The target was a CULT domain-containing protein from Desulfosarcina.

Target sequence: MHGQTMMNPVPKPVGQLNLPPSLPNCFLLLRPHSRPQKRRDGDPHTSPDDETATRPDEAVVCRQCLHPITSVVEQRVINSAHVHTFANPSGILFEIACYRNASGCGYIGPTSAEFTWFPGFVWRIAVCTNCLIHLGWRFIAVDGNFFHGLITSRLIFPKI

Starting minibinder sequence: QPEENYSPALRKLLRFVDEQHREFEEAKSAGLLSEAEVRKAESQLRNLDQAVVEFKPQYDPNQ

Backbone model:
């Protein structure tokens, strides 16, 4: 199947990228923030009303594309530590830091409990919503308590 | 080796990533993407492939 496919459809609609962060169906071109869009004068949104909740000196950003991922104020201590080092089943070590909210993450693949590092939590792969690099996992307990374990080598932390 | 030995979760992830590759090739061959969009999508797809590589051992209990 290396030849061209007779396909007329475009990638999945942009609206799927505006779904809750847990189920973006197509990252490839359709985030509103990453599309070049012409903004017309007279649009009420052409004025700078970009109120970011995270100041640049608090932002934790993606190392690959600098997309804001989370903030130092989201740091959490889980199982008595903010930072953990775990091995996956193949023995690959991941140093992760724990954060409550991570608005710059999207999630791919199914939810699973297999080989969870945090008993009582299921996990889902977390990726950067802009460049799709694997950033870690979102962990969710049955009571709805959740946090993100983010791979520290794939982030840039603020210097303060 | 064969995908039928993978967990249901891994099979769903692999199907999702394969679908993204297929949709990209179809859109590219149909002339629907600018050069900048092609470069971004290629970078995104490389990152998805890497995520699968790192993620696959967590679903394969024989590894």
């Amino acid at each position: 199947m290396h030849g061209q496919t007779m396909m007329n459809p475009v990638p999945k609609p942009v609206g799927q990228l505006n779904l809750p962060p847990s189920l973006p169906n197509c990252f490839l071109l359709l985030r509103p923030h990453s599309r070049p869009q012409k903004r017309r004068d007279g649009d009420p949104h052409t004025s700078p009303d970009d109120e970011t909740a995270t100041r640049p000196d608090e932002a934790v950003v993606c190392r690959q594309c600098l997309h804001p991922i989370t903030s130092v104020v989201e740091q959490r201590v889980i199982n008595s530590a903010h930072v953990h080092t775990f091995a996956n089943p193949s023995g690959i070590l991941f140093e992760i830091a724990c954060y409550r909210n991570a608005s710059g993450c999207g999630y791919i693949g199914p939810t699973s409990a297999e080989f969870t590092w945090f008993p009582g939590f299921v996990w889902r792969i977390a990726v950067c919503t802009n460049c799709l690099i694997h950033l870690g996992w979102r962990f969710i307990a049955v009571d709805g308590n959740f946090f993100h374990g983010l791979i520290t080598s794939r982030l840039i932390f603020p210097k303060i | 080796q064969p995908e039928e030995n993978y967990s249901p979760a891994l099979r769903k992830l692999l199907r999702f990533v394969d679908e993204q590759h297929r949709e990209f090739e179809e859109a590219k061959s149909a002339g629907l993407l600018s050069e900048a969009e092609v470069r971004k999508a290629e970078s995104q797809l490389r990152n998805l492939d890497q995520a699968v590589v790192e993620f696959k051992p967590q679903y394969d209990p024989n590894q």

All structures and binding outcomes described here were computed, and none was measured.

The first mutant carried N47->Y, in helix 2 of the binder. In terms of predicted binding, it was a step backward from the parent sequence. N47 had hydrogen-bonded to the backbone of target C131 and rested against target L132 and I133. In a shifted pose, the tyrosine still touched these residues but hydrogen-bonded to target Q64 instead. The short amide's bond to the backbone was probably worth more than its replacement, and N47 stayed.

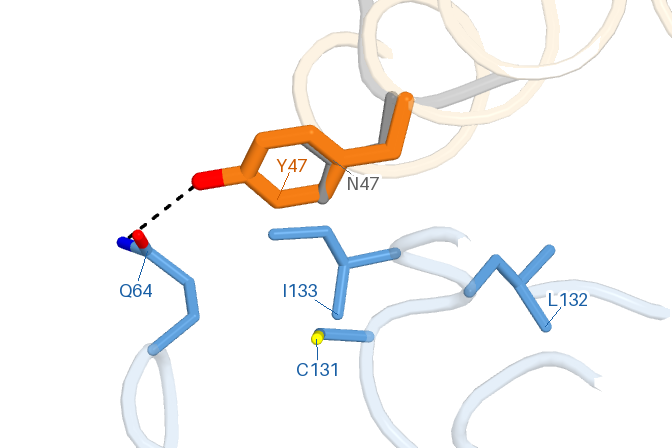
N47->Y beside target Q64, C131, L132 and I133, with the old side chain in gray, the new one in orange and target residues in blue. Only one of the repeated predictions is pictured each time, with dashes for its possible hydrogen bonds; the text follows the consensus of the predictions, so the two can differ.

The F55->P mutant, also in helix 2, was predicted to bind less strongly. F55 had lain against target W123 and I125, whereas the proline met target I92, and the binder moved so that its L48 reached target I108. Proline lacks a backbone amide hydrogen and tends to distort helices, which may have added to the cost of leaving the W123 and I125 surface. The substitution was dropped.

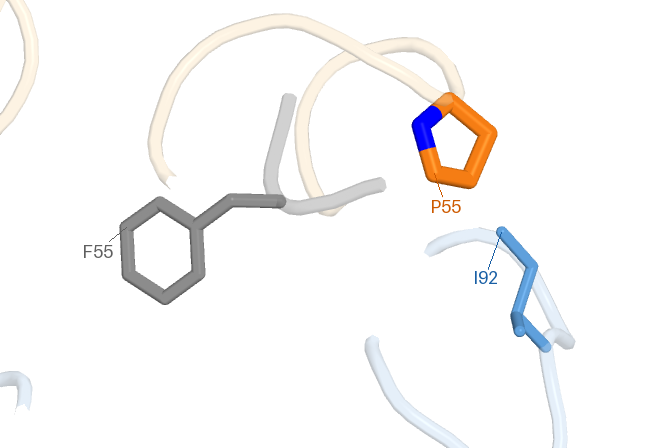
F55->P near target I92, with the old binder laid onto the new pose.

Q58->A, in helix 2, was expected to leave the binder about as potent at binding the target as the parent sequence. Q58 had no stable partner in this pose. After the substitution the binder shifted, and the backbone of A58 hydrogen-bonded to target S90. That bond brought no evident advantage, so the glutamine remained.

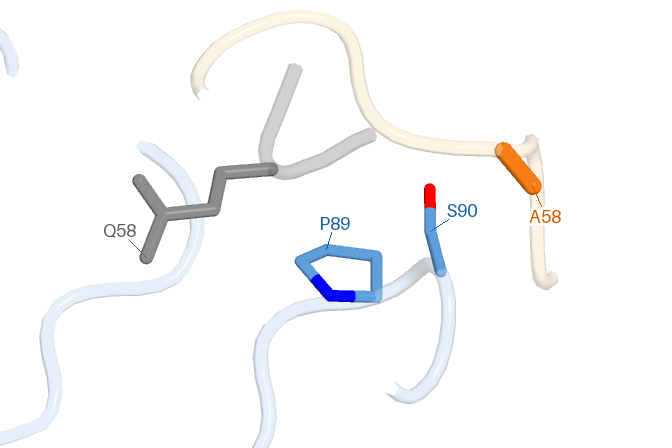
Q58->A near target P89 and S90, with the old binder superimposed on the new pose.

The computed effect of A27->Y, in helix 1, on binding was neutral. The alanine had made no lasting contact, while the larger tyosine side chain reached target F27 as the pose adjusted. Aromatic rings can pair favorably, but this pairing may have been too exposed to add much. The parent sequence was unchanged.

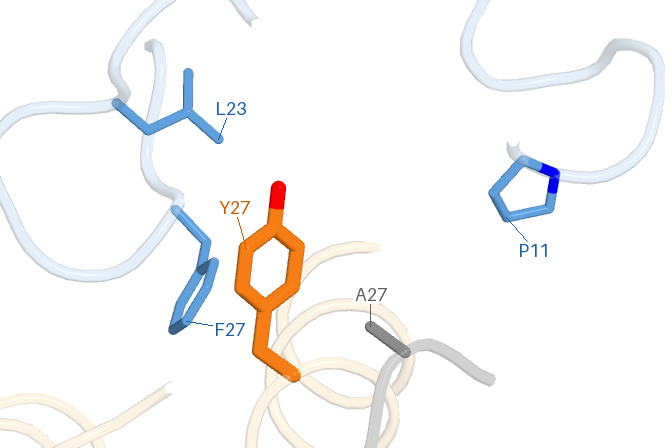
A27->Y with target P11, L23 and F27.

In terms of modelled binding, F16->Y in helix 1 was neither a gain nor a loss. Both rings leaned on target I108, suggesting that the added hydroxyl mattered little. The binder repositioned, bringing its Q20 to target C26, its F55 to target I108 and its Q58 to target W123, without a net benefit. The tyrosine was not carried forward.

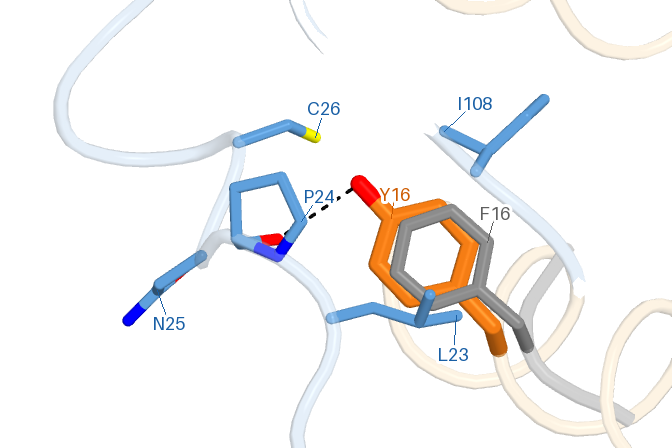
F16->Y with target L23, P24, N25, C26 and I108.

The L48->S mutant, in helix 2, was predicted to bind far less strongly. L48 had sat against target L132, and with serine the binder could not be placed reliably, so no new contacts could be assigned. A small polar side chain is a poor replacement in a leucine-to-leucine contact, and it may also have weakened the helix. L48 appeared to be a hydrophobic anchor and was retained.

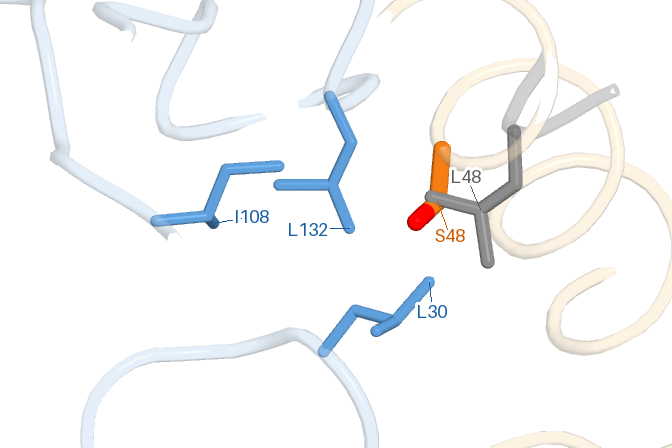
L48->S with target L30, I108 and L132.

E37->W, in helix 2, was expected to render the binder less potent at binding the target than the parent sequence. The glutamate had only grazed target L29, and the tryptophan did no more than brush target P24 and L30. The pose moved, and binder L45 met target F27. A bulky ring left largely unburied may have been unhelpful, though such faint contacts did not settle the cause. E37 stayed.

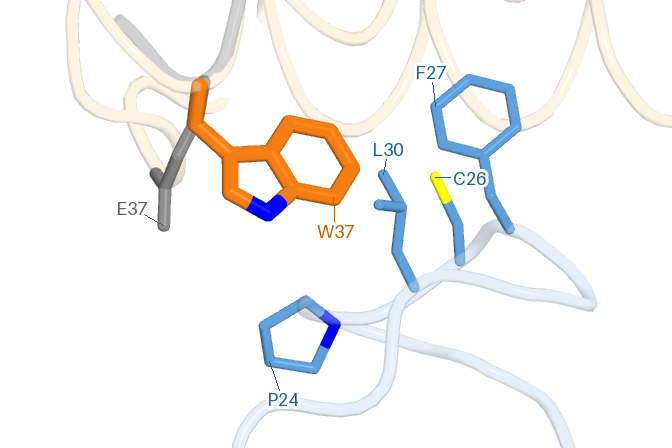
E37->W near target P24, C26, F27 and L30, with the old binder laid onto the new pose.

The predicted effect of E54->N, in helix 2, on binding was detrimental. E54 had formed a hydrogen bond with target H134 and a salt bridge with target R154. The shorter, uncharged asparagine kept neither and merely skimmed target N88 and R154 in an altered pose. This part of the target seemed to favor a negative charge with enough reach to meet the arginine, and the mutant was set aside.

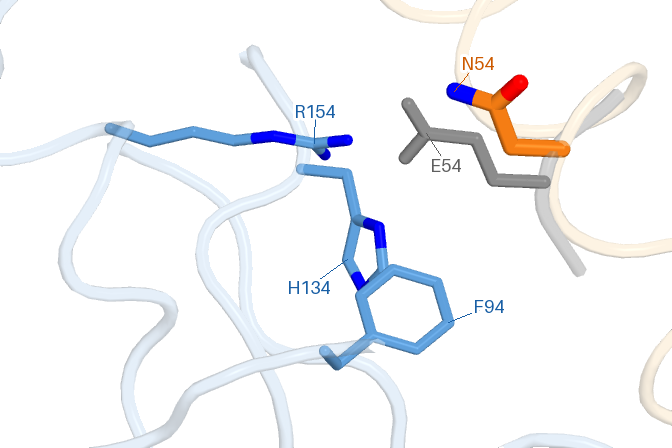
E54->N with target F94, H134 and R154.

For computed binding, S7->K, in the loop before helix 1, was neither an advance nor a setback. The serine had lightly touched target E114, but the lysine found no steady partner despite its complementary charge. As the pose shifted, binder F16, F55 and Q58 gained contacts with target F27, I108 and W123, respectively, while binder K12 left target P110. These changes may have offset one another, and S7 was kept.

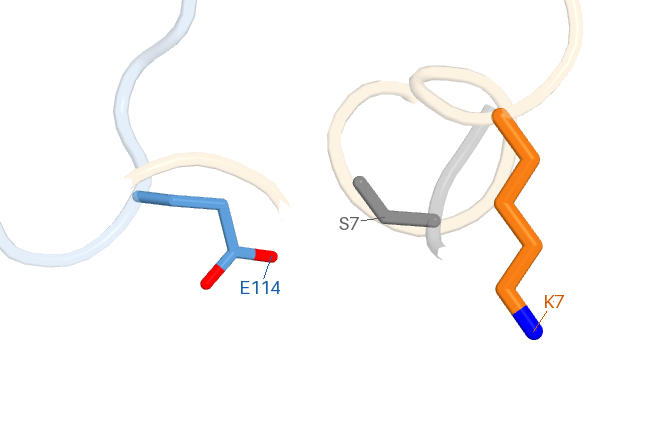
S7->K with target E114.

The L45->Q mutant, in helix 2, was predicted to bind about as strongly as the parent sequence. The leucine's contact with target L28 disappeared, and the glutamine made no stable replacement. Elsewhere in the shifted complex, binder Q58 settled against target W123 and W137, and binder Y59 hydrogen-bonded to the backbone of target P110. Either the leucine contributed little or these gains covered its loss. The substitution was not adopted.

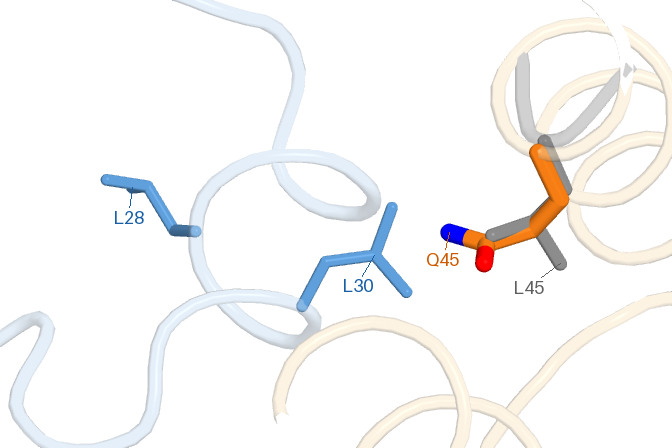
L45->Q with target L28 and L30.

F16->W, in helix 1, was expected to make the binder more potent at binding the target. The tryptophan preserved the contact with target I108 and extended to target C26. The pose also shifted, placing binder Q58 against target W123 and W137 and letting binder Y59 hydrogen-bond to the backbone of target P110. Those distant contacts had also appeared with the neutral L45->Q, so the broader indole surface, which neither phenylalanine nor tyrosine offers, was the likelier source of the gain. This mutant became the parent sequence.

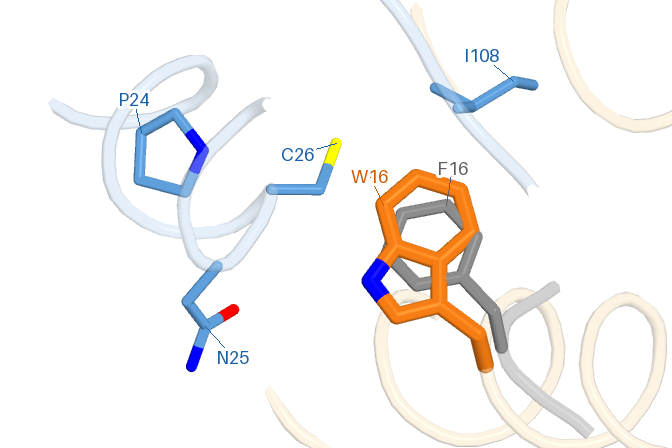
F16->W with target P24, N25, C26 and I108.

The modelled effect of P57->G, in helix 2, on binding was strongly favorable. The proline had pressed against target P89 and S90, while the glycine made only glancing contact with these residues and target N88. Direct contacts therefore did not explain the large gain. Removing a rigid ring may have relieved crowding against the target loop, or allowed the end of the helix to seat neighboring side chains better. G57 joined W16 in the parent sequence.

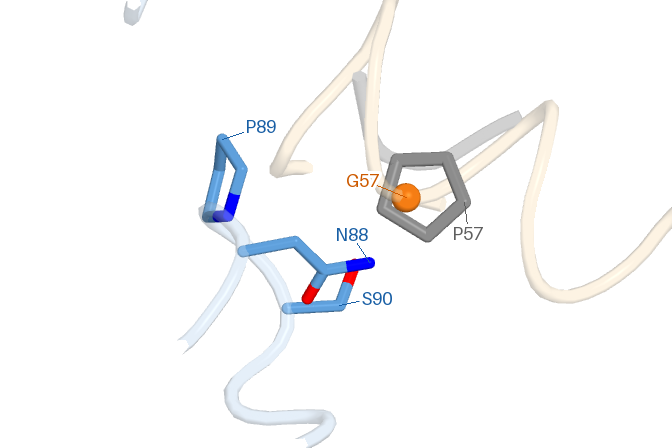
P57->G with target N88, P89 and S90.

In terms of predicted binding, Q58->M in helix 2 was a large step backward. In this parent sequence, Q58 lay against target W123 and W137. The methionine kept W123 but exchanged W137 for target N88 and W117, and the pose changed. Binder N47 gained target L132, binder F55 traded target I108 for W123, and binder Y59 lost both its packing and its hydrogen bond at target P110. Since alanine had been tolerated before Q58 was engaged, the penalty may have come from methionine disturbing the newer arrangement, especially at Y59. Q58 was retained.

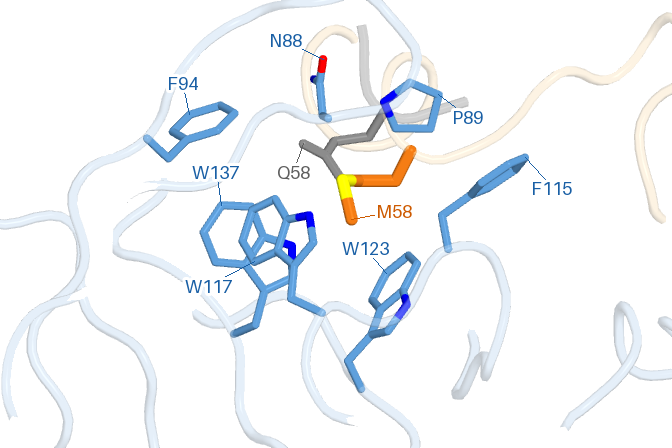
Q58->M with target N88, P89, F94, F115, W117, W123 and W137.

The E23->K mutant, in helix 1, was computed to bind less strongly. E23 had rested against target F27, whereas the lysine held no consistent contact, and binder P61 also lost touch with target F115. No salt bridge to the target had been broken, so the lost packing or an indirect effect of reversing the charge may have been responsible. The substitution was discarded.

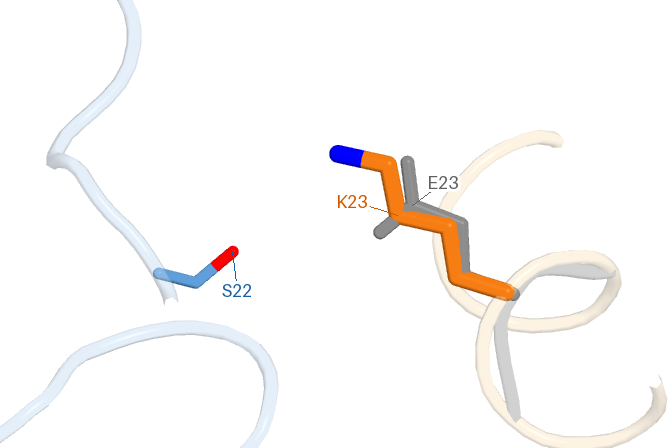
E23->K near target S22, with the old binder superimposed on the new pose.

F55->N, in helix 2, was expected to render the binder more potent at binding the target than the parent sequence. F55 had been touching target I108, I125 and H134. The asparagine stayed against I125 and hydrogen-bonded to target H134 and W137. In the adjusted pose, binder N47 and A51 met target L132 and H134, respectively, and the backbone of binder E54 bonded to target N88. Binder K40 lost its packing against target N130, and binder N47 lost a hydrogen bond to target Q64. An amide can pair with the ring nitrogens of histidine and tryptophan, as the side chains of phenylalanine and proline cannot, which plausibly explained the gain. N55 was carried forward.

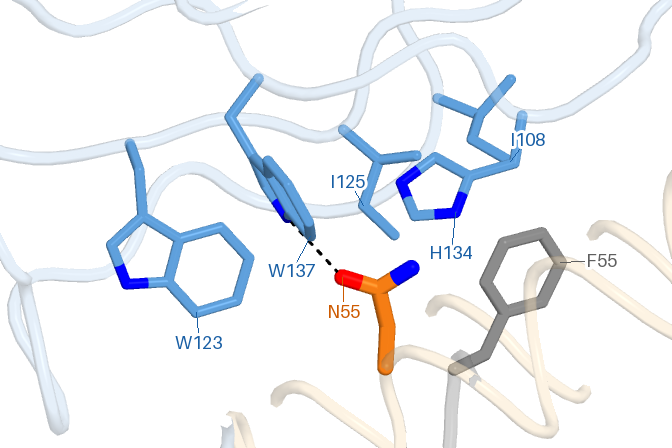
F55->N with target I108, W123, I125, H134 and W137.

The predicted effect of E23->D, in helix 1, on binding was neutral. In the current parent sequence E23 no longer had a stable target contact, and the aspartate only brushed target F27 as the pose shifted. Taken with the lysine mutant, this suggested that charge mattered more here than length, although the two were tested in different backgrounds. E23 stayed.

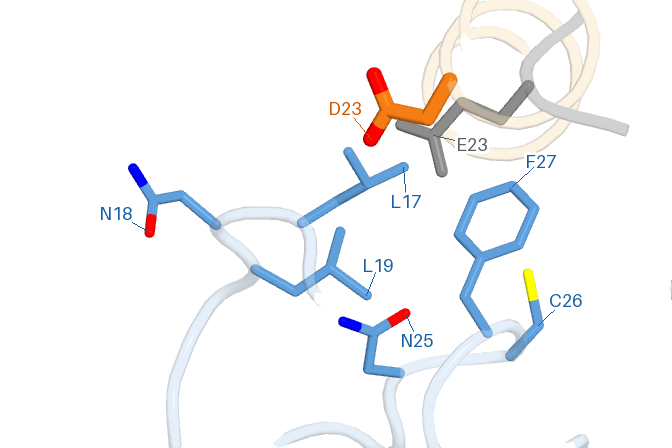
E23->D with target L17, N18, L19, N25, C26 and F27.

In terms of computed binding, N62->Q in the binder's C-terminal loop was neither a gain nor a loss. The asparagine had scarcely reached target M1, and the glutamine had no persistent partner. Lengthening an amide so far from the main interface presumably changed little, and the parent sequence was kept.

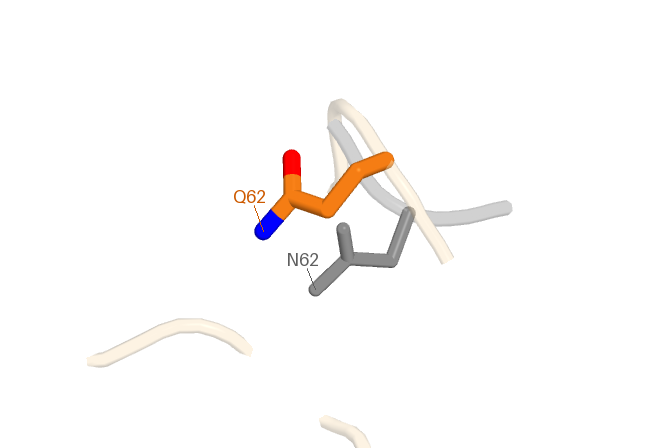
N62->Q with the old binder laid onto the new pose and no target residue close enough to be drawn.

The best design overall carried F16->W + F55->N + P57->G. It was predicted to bind far more strongly than the starting sequence, and its interface was modelled with confidence.

Final sequence: QPEENYSPALRKLLRWVDEQHREFEEAKSAGLLSEAEVRKAESQLRNLDQAVVENKGQYDPNQ

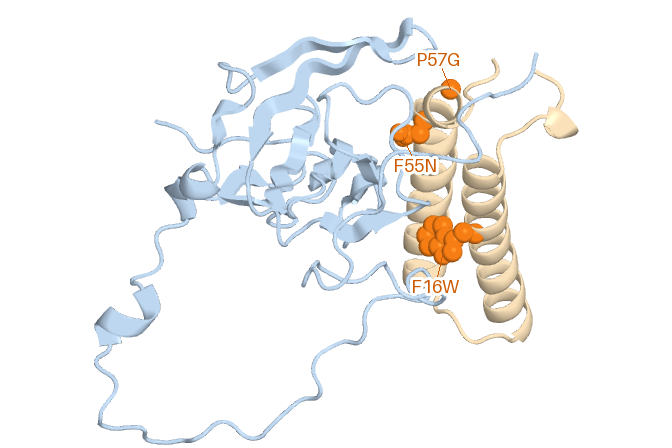
The whole final complex, with the target in pale blue, the binder in pale orange and the substitutions F16->W, F55->N and P57->G as orange spheres.

The predictions favored a binder that engaged this target mainly through helix 2, with a hydrophobic anchor among well-placed polar groups. Binder L48 supplied the anchor against target L132, while the amides of binder Q44 and N47 bonded to the target backbone at N130 and C131. Binder position 54 favored a long acidic side chain for target H134 and R154, and position 55 a small amide for target H134 and W137. Glycine was much preferred to proline at binder position 57. Beyond it, binder Q58 lay against target N88, P89 and W123, and binder Y59 covered target P110, S112, W123 and I125 while bonding to the P110 backbone. On helix 1, position 16 favored a large aromatic ring against target I108, with binder A9, K12 and L13 lining the target stretch from I108 to P110.

The binder changes to avoid, according to the predictions, were above all serine at 48 and methionine at 58, followed by tyrosine at 47, asparagine in place of the acid at 54, proline at 55, tryptophan at 37 and lysine at 23. The substitutions tried at binder positions 7, 27, 45 and 62 made little difference. Added contacts alone often left predicted binding unchanged, and the favored design combined broad packing at 16, matched hydrogen bonding at 55 and a less constrained backbone at 57.